The target is an OB-fold nucleic acid binding protein of the tRNA/helicase type, from Desulfatibacillum.

Target sequence: MEPEVWEKGCMESDRIRWCEDGRYVKACGRVIIIHTPPTKSGKRVMFITLEDARGLFDVTVFENVSKRCAKIVLSQTVLVVEGVVNRFGLRGVSILARNIRASRRAND

Starting nanobody, numbered sequentially along the chain rather than by an antibody scheme: EVQLVESGGGLVQAGGSLRLSCVASGITIDDHWLAWYRQPPGNERDWVATIAEDVPFYADSVKGRFTVSRDNAKNTLYLQMNSLEPEDTATYYCWDYDEKIWGQGTLVTVSS

Structure prediction before any mutation:
């Protein structure tokens, strides 16, 4: 099936967890938490935790993408994220985001 | 107008090396996310490597053998391919995630 039942090409969080490092993915989820901790470089990085039907997944947003999407991220309940799977450290996995937009469910 | 043009393909023996180039014209690629894909004969296009936020990522099948890099001054994406295997035989394509365009491809043939 084309993965367009909700949003085209969305991968579920339990598949993202096992994706190959660097794979380009599209995911959809409800915003759970947003934080922007200080960084050593002084550049802003936004971290977002999203939830879908299978669980939680994390998104990392570097400054230039954050500038484009901050209003959407802070104002919308459900987001669609495109980017690459980034495996970091011993057990971390996140999507390094290239694009973030609002999601609309079929019934809304 | 906006184009990606690959070059550097050819015939090489197994164990050999090649460097592919992808030259962009009509745009600057400085902060773009760029990738190499390949299409083996009779098969679908497979992901090879990506450079995103200046961080390289590699498919497991090429990790340790291939290196992706970018030279912004030359507006060019590179793929250094070492320790080539017959399974690397494919047409290699450059992809720009931001412009959503493909290059025309360059054929790499690895003989045993």
């Amino acid at each position: 099936m084309e993965p367009e039942v909700w949003e085209k090409g969305c991968m579920e969080s339990d598949r993202i967890r096992w994706c190959e490092d660097g794979r380009y993915v599209k995911a959809c989820g409800r915003v759970i938490i947003i934080h922007t901790p200080p960084t050593k470089s002084g550049k802003r990085v936004m971290f977002i935790t999203l939830e879908d039907a299978r669980g939680l997944f994390d998104v990392t947003v570097f400054e230039n993408v954050s500038k484009r999407c901050a209003k959407i991220v802070l104002s919308q309940t459900v987001l669609v994220v495109e980017g690459v799977v980034n495996r970091f450290g011993l057990r971390g996995v996140s999507i390094l985001a290239r694009n973030i937009r609002a999601s609309r469910r079929a019934n809304d | 107008e906006v184009q990606l043009v690959e070059s550097g393909g050819g015939l090489v023996q197994a164990g050999g090396s090649l460097r592919l180039s992808c030259v962009a014209s009509g745009i600057t690629i400085d902060d773009h996310w760029l990738a190499w894909y390949r299409q083996p004969p009779g098969n679908e296009r497979d992901w090879v490597a990506t450079i995103a936020e200046d961080v390289p990522f590699y498919a497991d099948s090429v990790k340790g053998r291939f290196t992706v890099s970018r030279d912004n001054a030359k507006n060019t994406l590179y793929l250094q391919m070492n320790s080539l295997e017959p399974e690397d035989t494919a047409t290699y394509y450059c992809w720009d995630y931001d412009e959503k365009i493909w290059g025309q491809g360059t054929l790499v043939t690895v003989s045993s």

All structures and binding outcomes described here are computed predictions, and none has been measured in an experiment.

The substitution W33Y, in CDR1 of the starting template, is predicted to diminish binding. The nanobody's Trp33 lies across a strand surface formed by the target's Tyr24, Gly83, Val84, Leu96, Ala97 and Arg98. Tyrosine adds a hydrogen bond to the backbone of Ala97 but no longer reaches Tyr24, Gly83 or Leu96. Elsewhere, a salt bridge to Arg98 passes from the binder's Glu53 to its Asp31, and its Asp60 lets go of the target's Glu20. The broad indole probably covers this patch in a way that a single ring cannot.

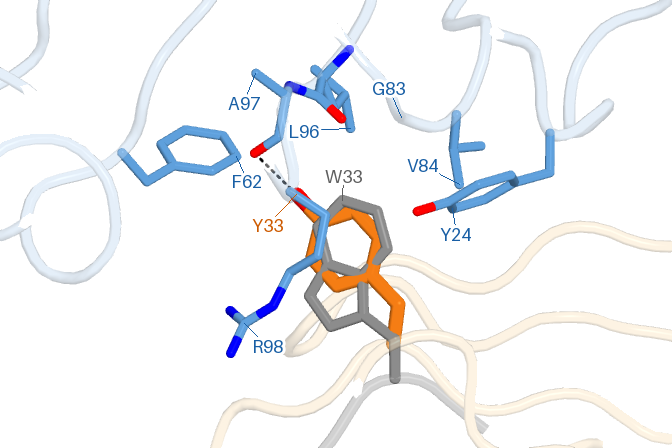
W33Y, with the old side chain in gray, the new one in orange and target residues in blue, including Tyr24, Val84, Leu96, Ala97 and Arg98. Throughout, dashed lines are the polar contacts of just the one model drawn; the description keeps to bonds found in a majority of the models.

With F57H in CDR2, the modelled interface deteriorates sharply. The template's Phe57 rests against the target's Asp21, Gly22, Val84 and Asn86. Histidine stays beside Gly22 and hydrogen bonds to Asp21, but gives up Val84 and Asn86, while the binder's Trp33 loses the target's Ala97. A polar bond at the edge of the site seems a poor exchange for nonpolar contact with the strand.

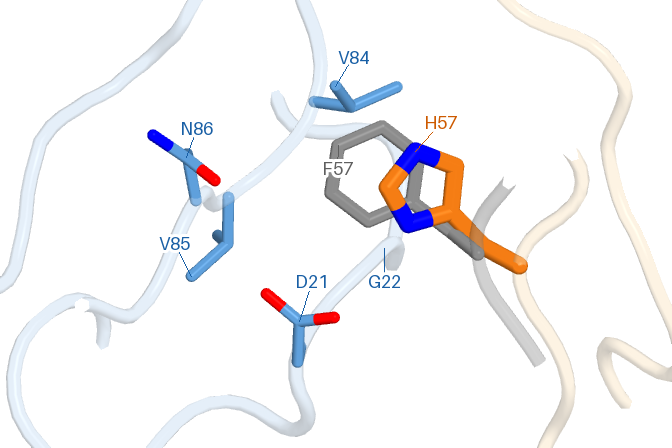
F57H beside the target's Asp21, Gly22, Val84 and Asn86.

The CDR1 double mutant D31Y/W33N is expected to be a much weaker binder. The model cannot place it on the target with confidence, so its contacts are unknown. In the template, Asp31 makes a backbone hydrogen bond with the target's Arg98, and Trp33 covers the neighboring strand surface. Replacing the indole with a small amide is a plausible cause, although the tyrosine may also contribute.

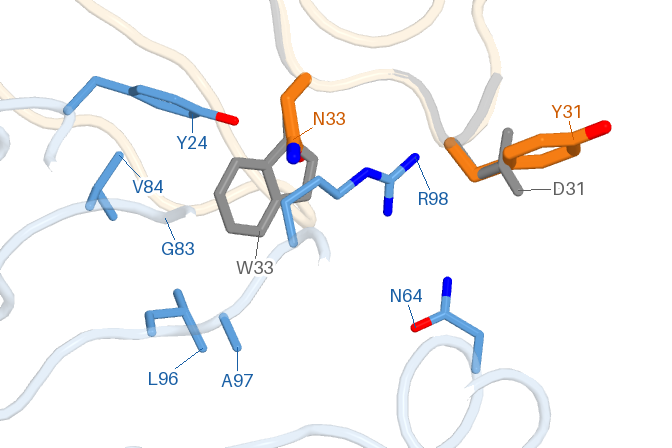
D31Y/W33N laid onto the template's pose, with the target's Tyr24, Asn64, Val84, Leu96 and Arg98.

Y97F, in CDR3, ranks lower than the template. The binder's Tyr97 leans against the target's Tyr24, and phenylalanine does the same. The contacts therefore do not explain the loss, though the hydroxyl may suit a partly exposed position or help to settle the loop.

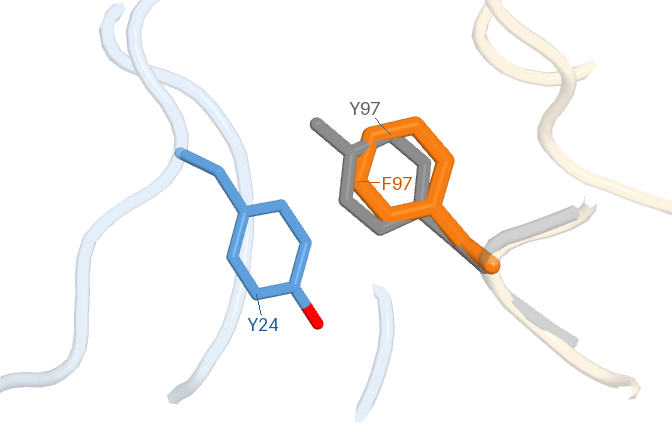
Y97F next to the target's Tyr24.

Combining A59Y in CDR2 with Y97I in CDR3 gives a mutant predicted to bind more weakly. Tyr59 makes fuller contact with the target's Glu20 than alanine does, and Ile97 still meets Tyr24. The binder also gains a hydrogen bond from Thr50 to the backbone of Gly22 and a salt bridge from Lys100 to Glu82. However, its Trp33 loses Tyr24 and Gly83, and its Glu53 leaves Phe62. The poorer seating of the tryptophan may outweigh the additions, but neither substitution can be singled out.

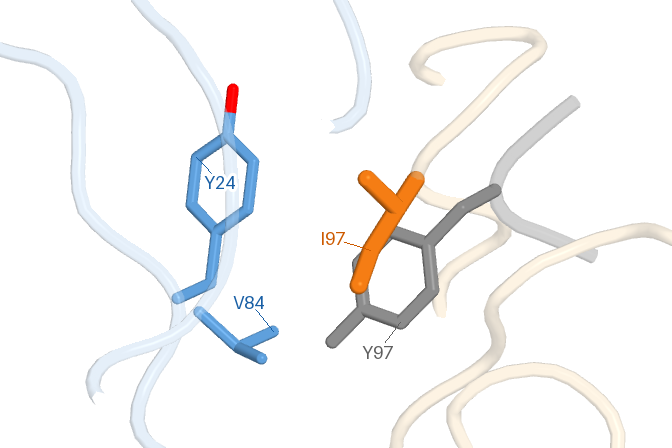
The Y97I substitution of the double mutant, with the target's Tyr24 and Val84.

F57L is predicted to diminish binding. Of the target residues that Phe57 touches, leucine keeps only Asn86. The binder's Trp47 and Tyr97 pick up the vacated Asp21 and Val84, respectively, but Trp33 slips from Tyr24 and Gly83, and Glu53 loses its salt bridge to Arg98. Leucine does less harm than histidine, which suggests that nonpolar character matters here and that a flat phenyl ring supplies it best.

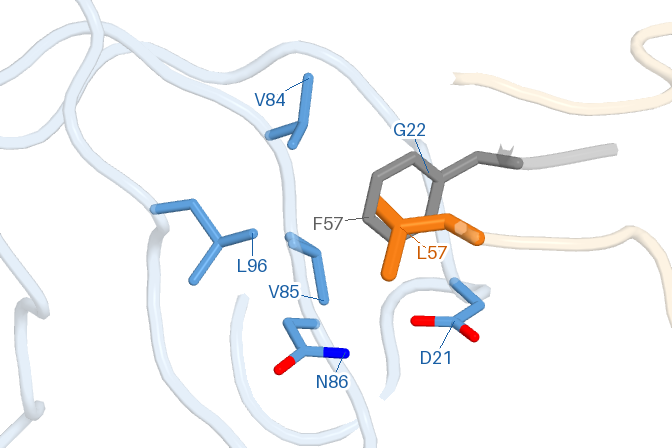
F57L among the target's Asp21, Gly22, Val84, Asn86 and Leu96.

The CDR3 mutant D98S ranks about level with the template, which is kept. The binder's Asp98 forms a salt bridge with the target's Arg98, whereas serine only grazes it. Asp31 and Glu53 of the binder also lose their bonds to that arginine, while Tyr97 comes to lie against it and Phe57 reaches the target's Leu96. The salt bridge appears dispensable, perhaps because the added aromatic contacts compensate.

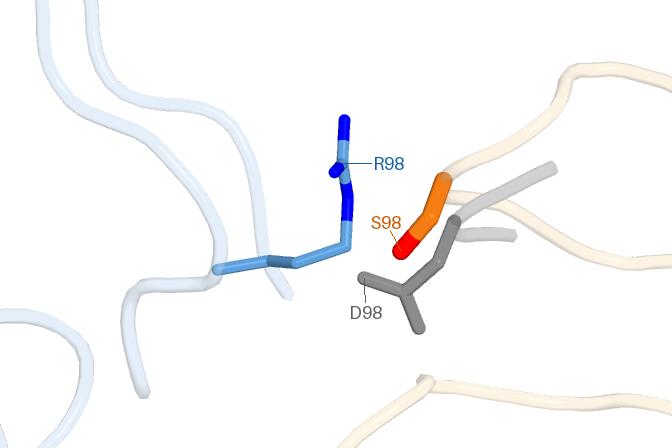
D98S opposite the target's Arg98.

For D98W, predicted binding falls steeply, and no reliable arrangement of the complex emerges. Tryptophan removes the charge that pairs with the target's Arg98, but so does serine, at no evident cost. Bulk is the likelier problem, since an indole may crowd the interface or distort this short CDR3.

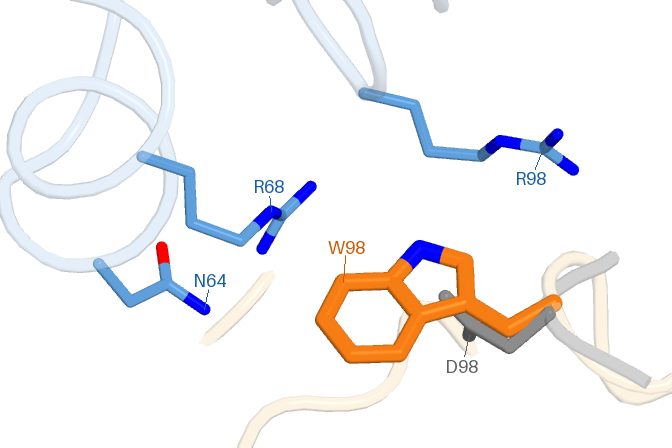
D98W with the target's Asn64, Arg68 and Arg98.

Y97V ranks far below the template. Its position on the target is too uncertain for contacts to be assigned. Valine is probably too short to replace the ring that lies against the target's Tyr24. This would fit the milder losses with phenylalanine and with the isoleucine double mutant, both of which still reach that residue.

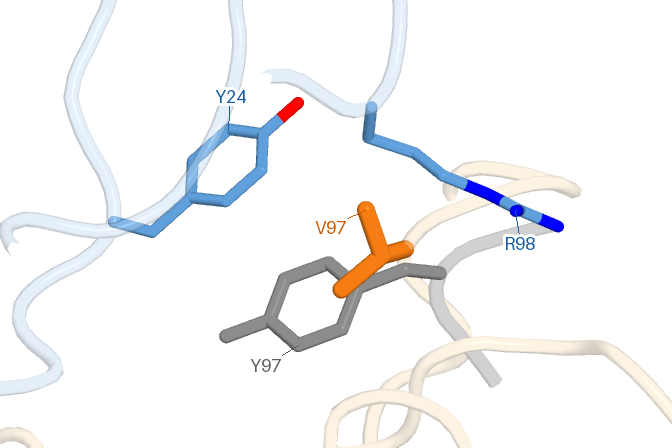
Y97V near the target's Tyr24 and Arg98.

The pair F57P and D98T is expected to make a far weaker binder, and the model finds no dependable fit for it. Proline removes the ring that spans the target's Asp21 to Asn86 site and constrains the CDR2 backbone, while threonine removes a salt bridge to Arg98. The single mutants make position 57 the stronger suspect, but this combination cannot separate the two effects.

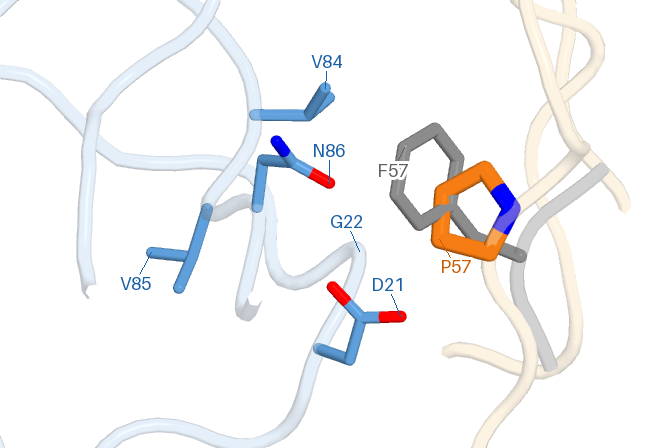
The F57P substitution of the double mutant, with the target's Asp21, Gly22, Val84 and Asn86.

Y97R is predicted to bind much more weakly. This mutant also lacks a trustworthy placement. Arginine can stack on aromatic rings such as the target's Tyr24, but here it would bring a positive charge near the target's Arg98. Repulsion and the loss of the tyrosine ring are both possible explanations.

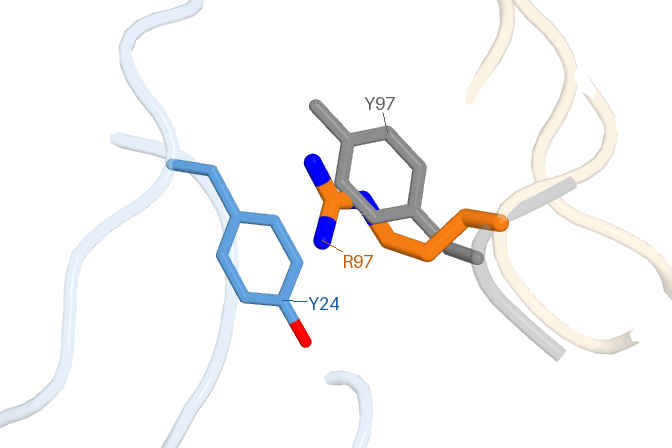
Y97R beside the target's Tyr24.

D31G, in CDR1, is predicted to boost binding, and this mutant becomes the template. The backbone hydrogen bond between Asp31 and the target's Arg98 disappears, and glycine makes no lasting contact of its own. The gains lie elsewhere: the binder's Phe57 reaches Leu96, Tyr97 settles against Arg98, and Glu53 moves from Phe62 and Arg98 to Asn64 on a target helix. A more flexible CDR1 may let these side chains seat better. Similar aromatic contacts appear with D98S without a net gain, however, so they are probably only part of the explanation.

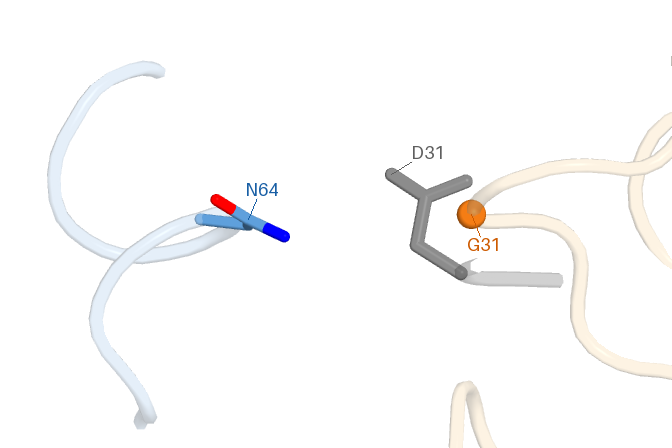
D31G with the target's Asn64.

On the new template, A52Y in CDR2 makes the modelled interface deteriorate severely. The binder's Ala52 just brushes the target's Leu96, and with tyrosine the model no longer settles on a credible complex. Leu96 is already flanked by the binder's Trp33 and Phe57, so there is probably no room for another ring.

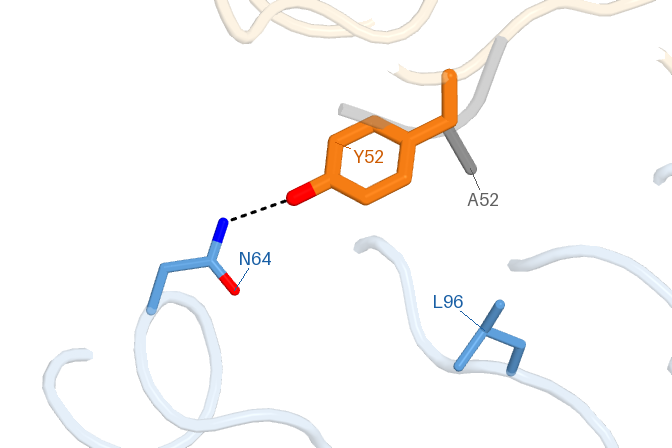
A52Y near the target's Asn64 and Leu96.

The CDR3 mutant K100G ranks higher and is carried forward as the template. Neither lysine nor glycine holds a steady contact with the target, so the contacts offer no explanation. Glycine may ease the conformation of the loop that presents Tyr97 and Asp98, but that is conjecture.

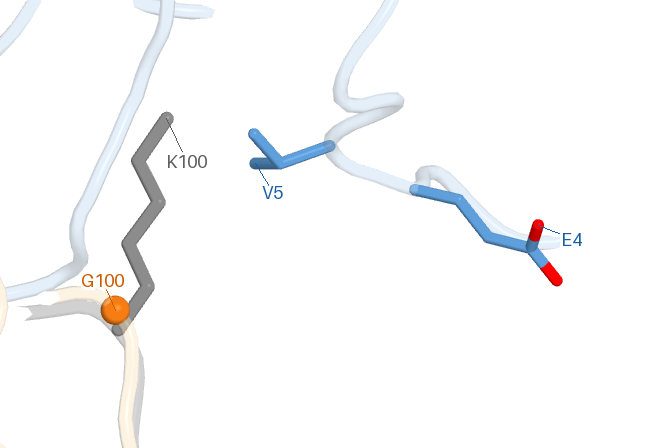
K100G with the target's Glu4 and Val5.

With V55L and Y58V together in CDR2, the mutant is expected to be a stronger binder, and both substitutions enter the template. Val55 lightly touches the target's Phe62, and the longer leucine skims Leu96 as well. Tyr58 has glancing contact with the target's Glu20 and Asp21, of which valine retains only Asp21, while the framework residue Trp47 gains contact with Glu20. A little more nonpolar reach on one side and less bulk on the other may improve the fit, but the credit cannot be divided.

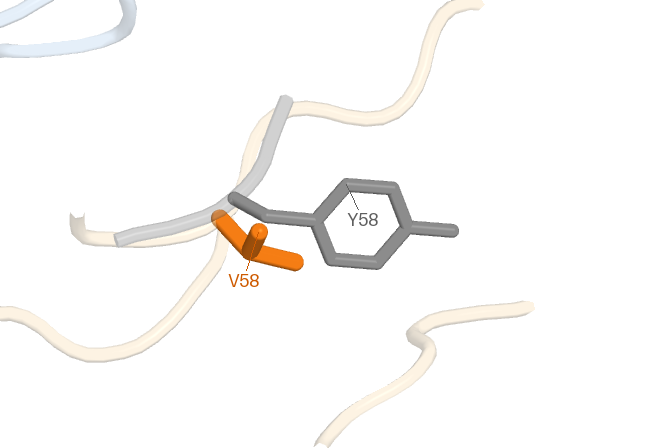
The Y58V substitution of the double mutant, with no target residue close enough to be drawn.

The CDR3 pair W95G and D98N ranks far lower, leaving the template unchanged. Asparagine gives up the salt bridge and makes only faint contact with the target's Arg98, while position 95 has no sustained target contact as either tryptophan or glycine. Because serine is tolerated at position 98 in the starting design, the lost charge seems insufficient as an explanation. Trp95 may support the loop from within the nanobody, although no mutant tests this alone.

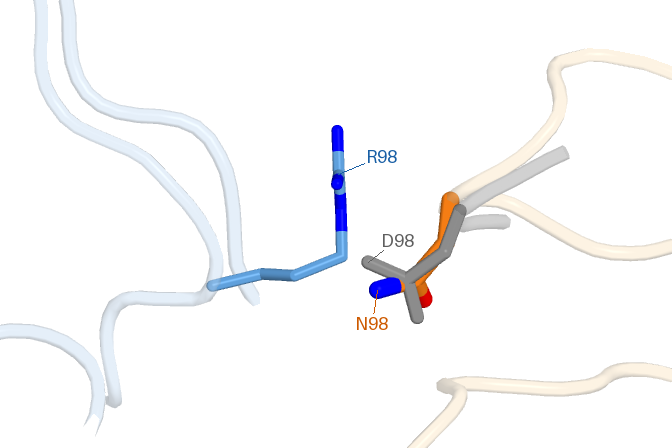
The D98N substitution of the double mutant, facing the target's Arg98.

The best design overall carries D31G, V55L, Y58V and K100G. It ranks far above the starting nanobody, and its interface is predicted with confidence.

Final sequence: EVQLVESGGGLVQAGGSLRLSCVASGITIDGHWLAWYRQPPGNERDWVATIAEDLPFVADSVKGRFTVSRDNAKNTLYLQMNSLEPEDTATYYCWDYDEGIWGQGTLVTVSS

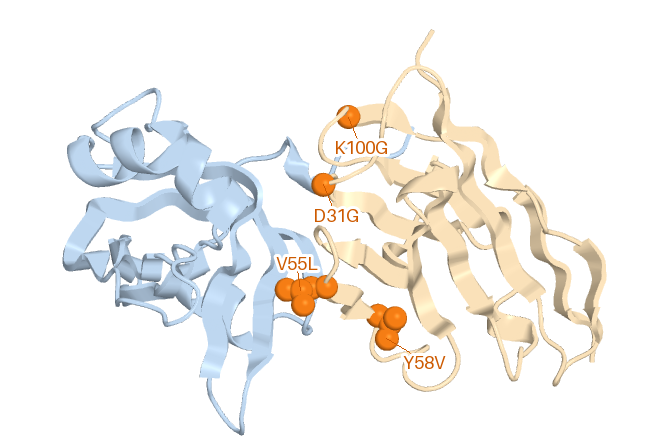
The final complex, with the target in pale blue, the binder in pale orange and the side chains that differ from the start as orange spheres.

For this target, the predictions favor broad aromatic side chains laid across its strands. The binder's Trp33 covers Gly83, Val84 and Leu96 through Arg98; Phe57 spans Asp21, Gly22, Val84, Asn86 and Leu96; and Tyr97 lies against Tyr24 and Arg98. Every mutant that replaces one of these rings ranks lower, even when it adds a hydrogen bond. Around them, Trp47 meets the target's Glu20, Gly22 and Arg23, Glu53 hydrogen bonds to Asn64, and Asp60 makes a backbone hydrogen bond with Glu20 despite their like charges, though these positions are untested. Asp98 pairs with the target's Arg98, but a small serine serves about as well in the starting design.

The predicted gains come from the margins: glycine at binder positions 31 and 100, and leucine at 55 together with valine at 58. The models argue against large rings at positions 52 and 98, smaller or more polar replacements at 33 and 57, and a short or positively charged side chain at 97. More tentatively, they favor leaving Trp95 in place.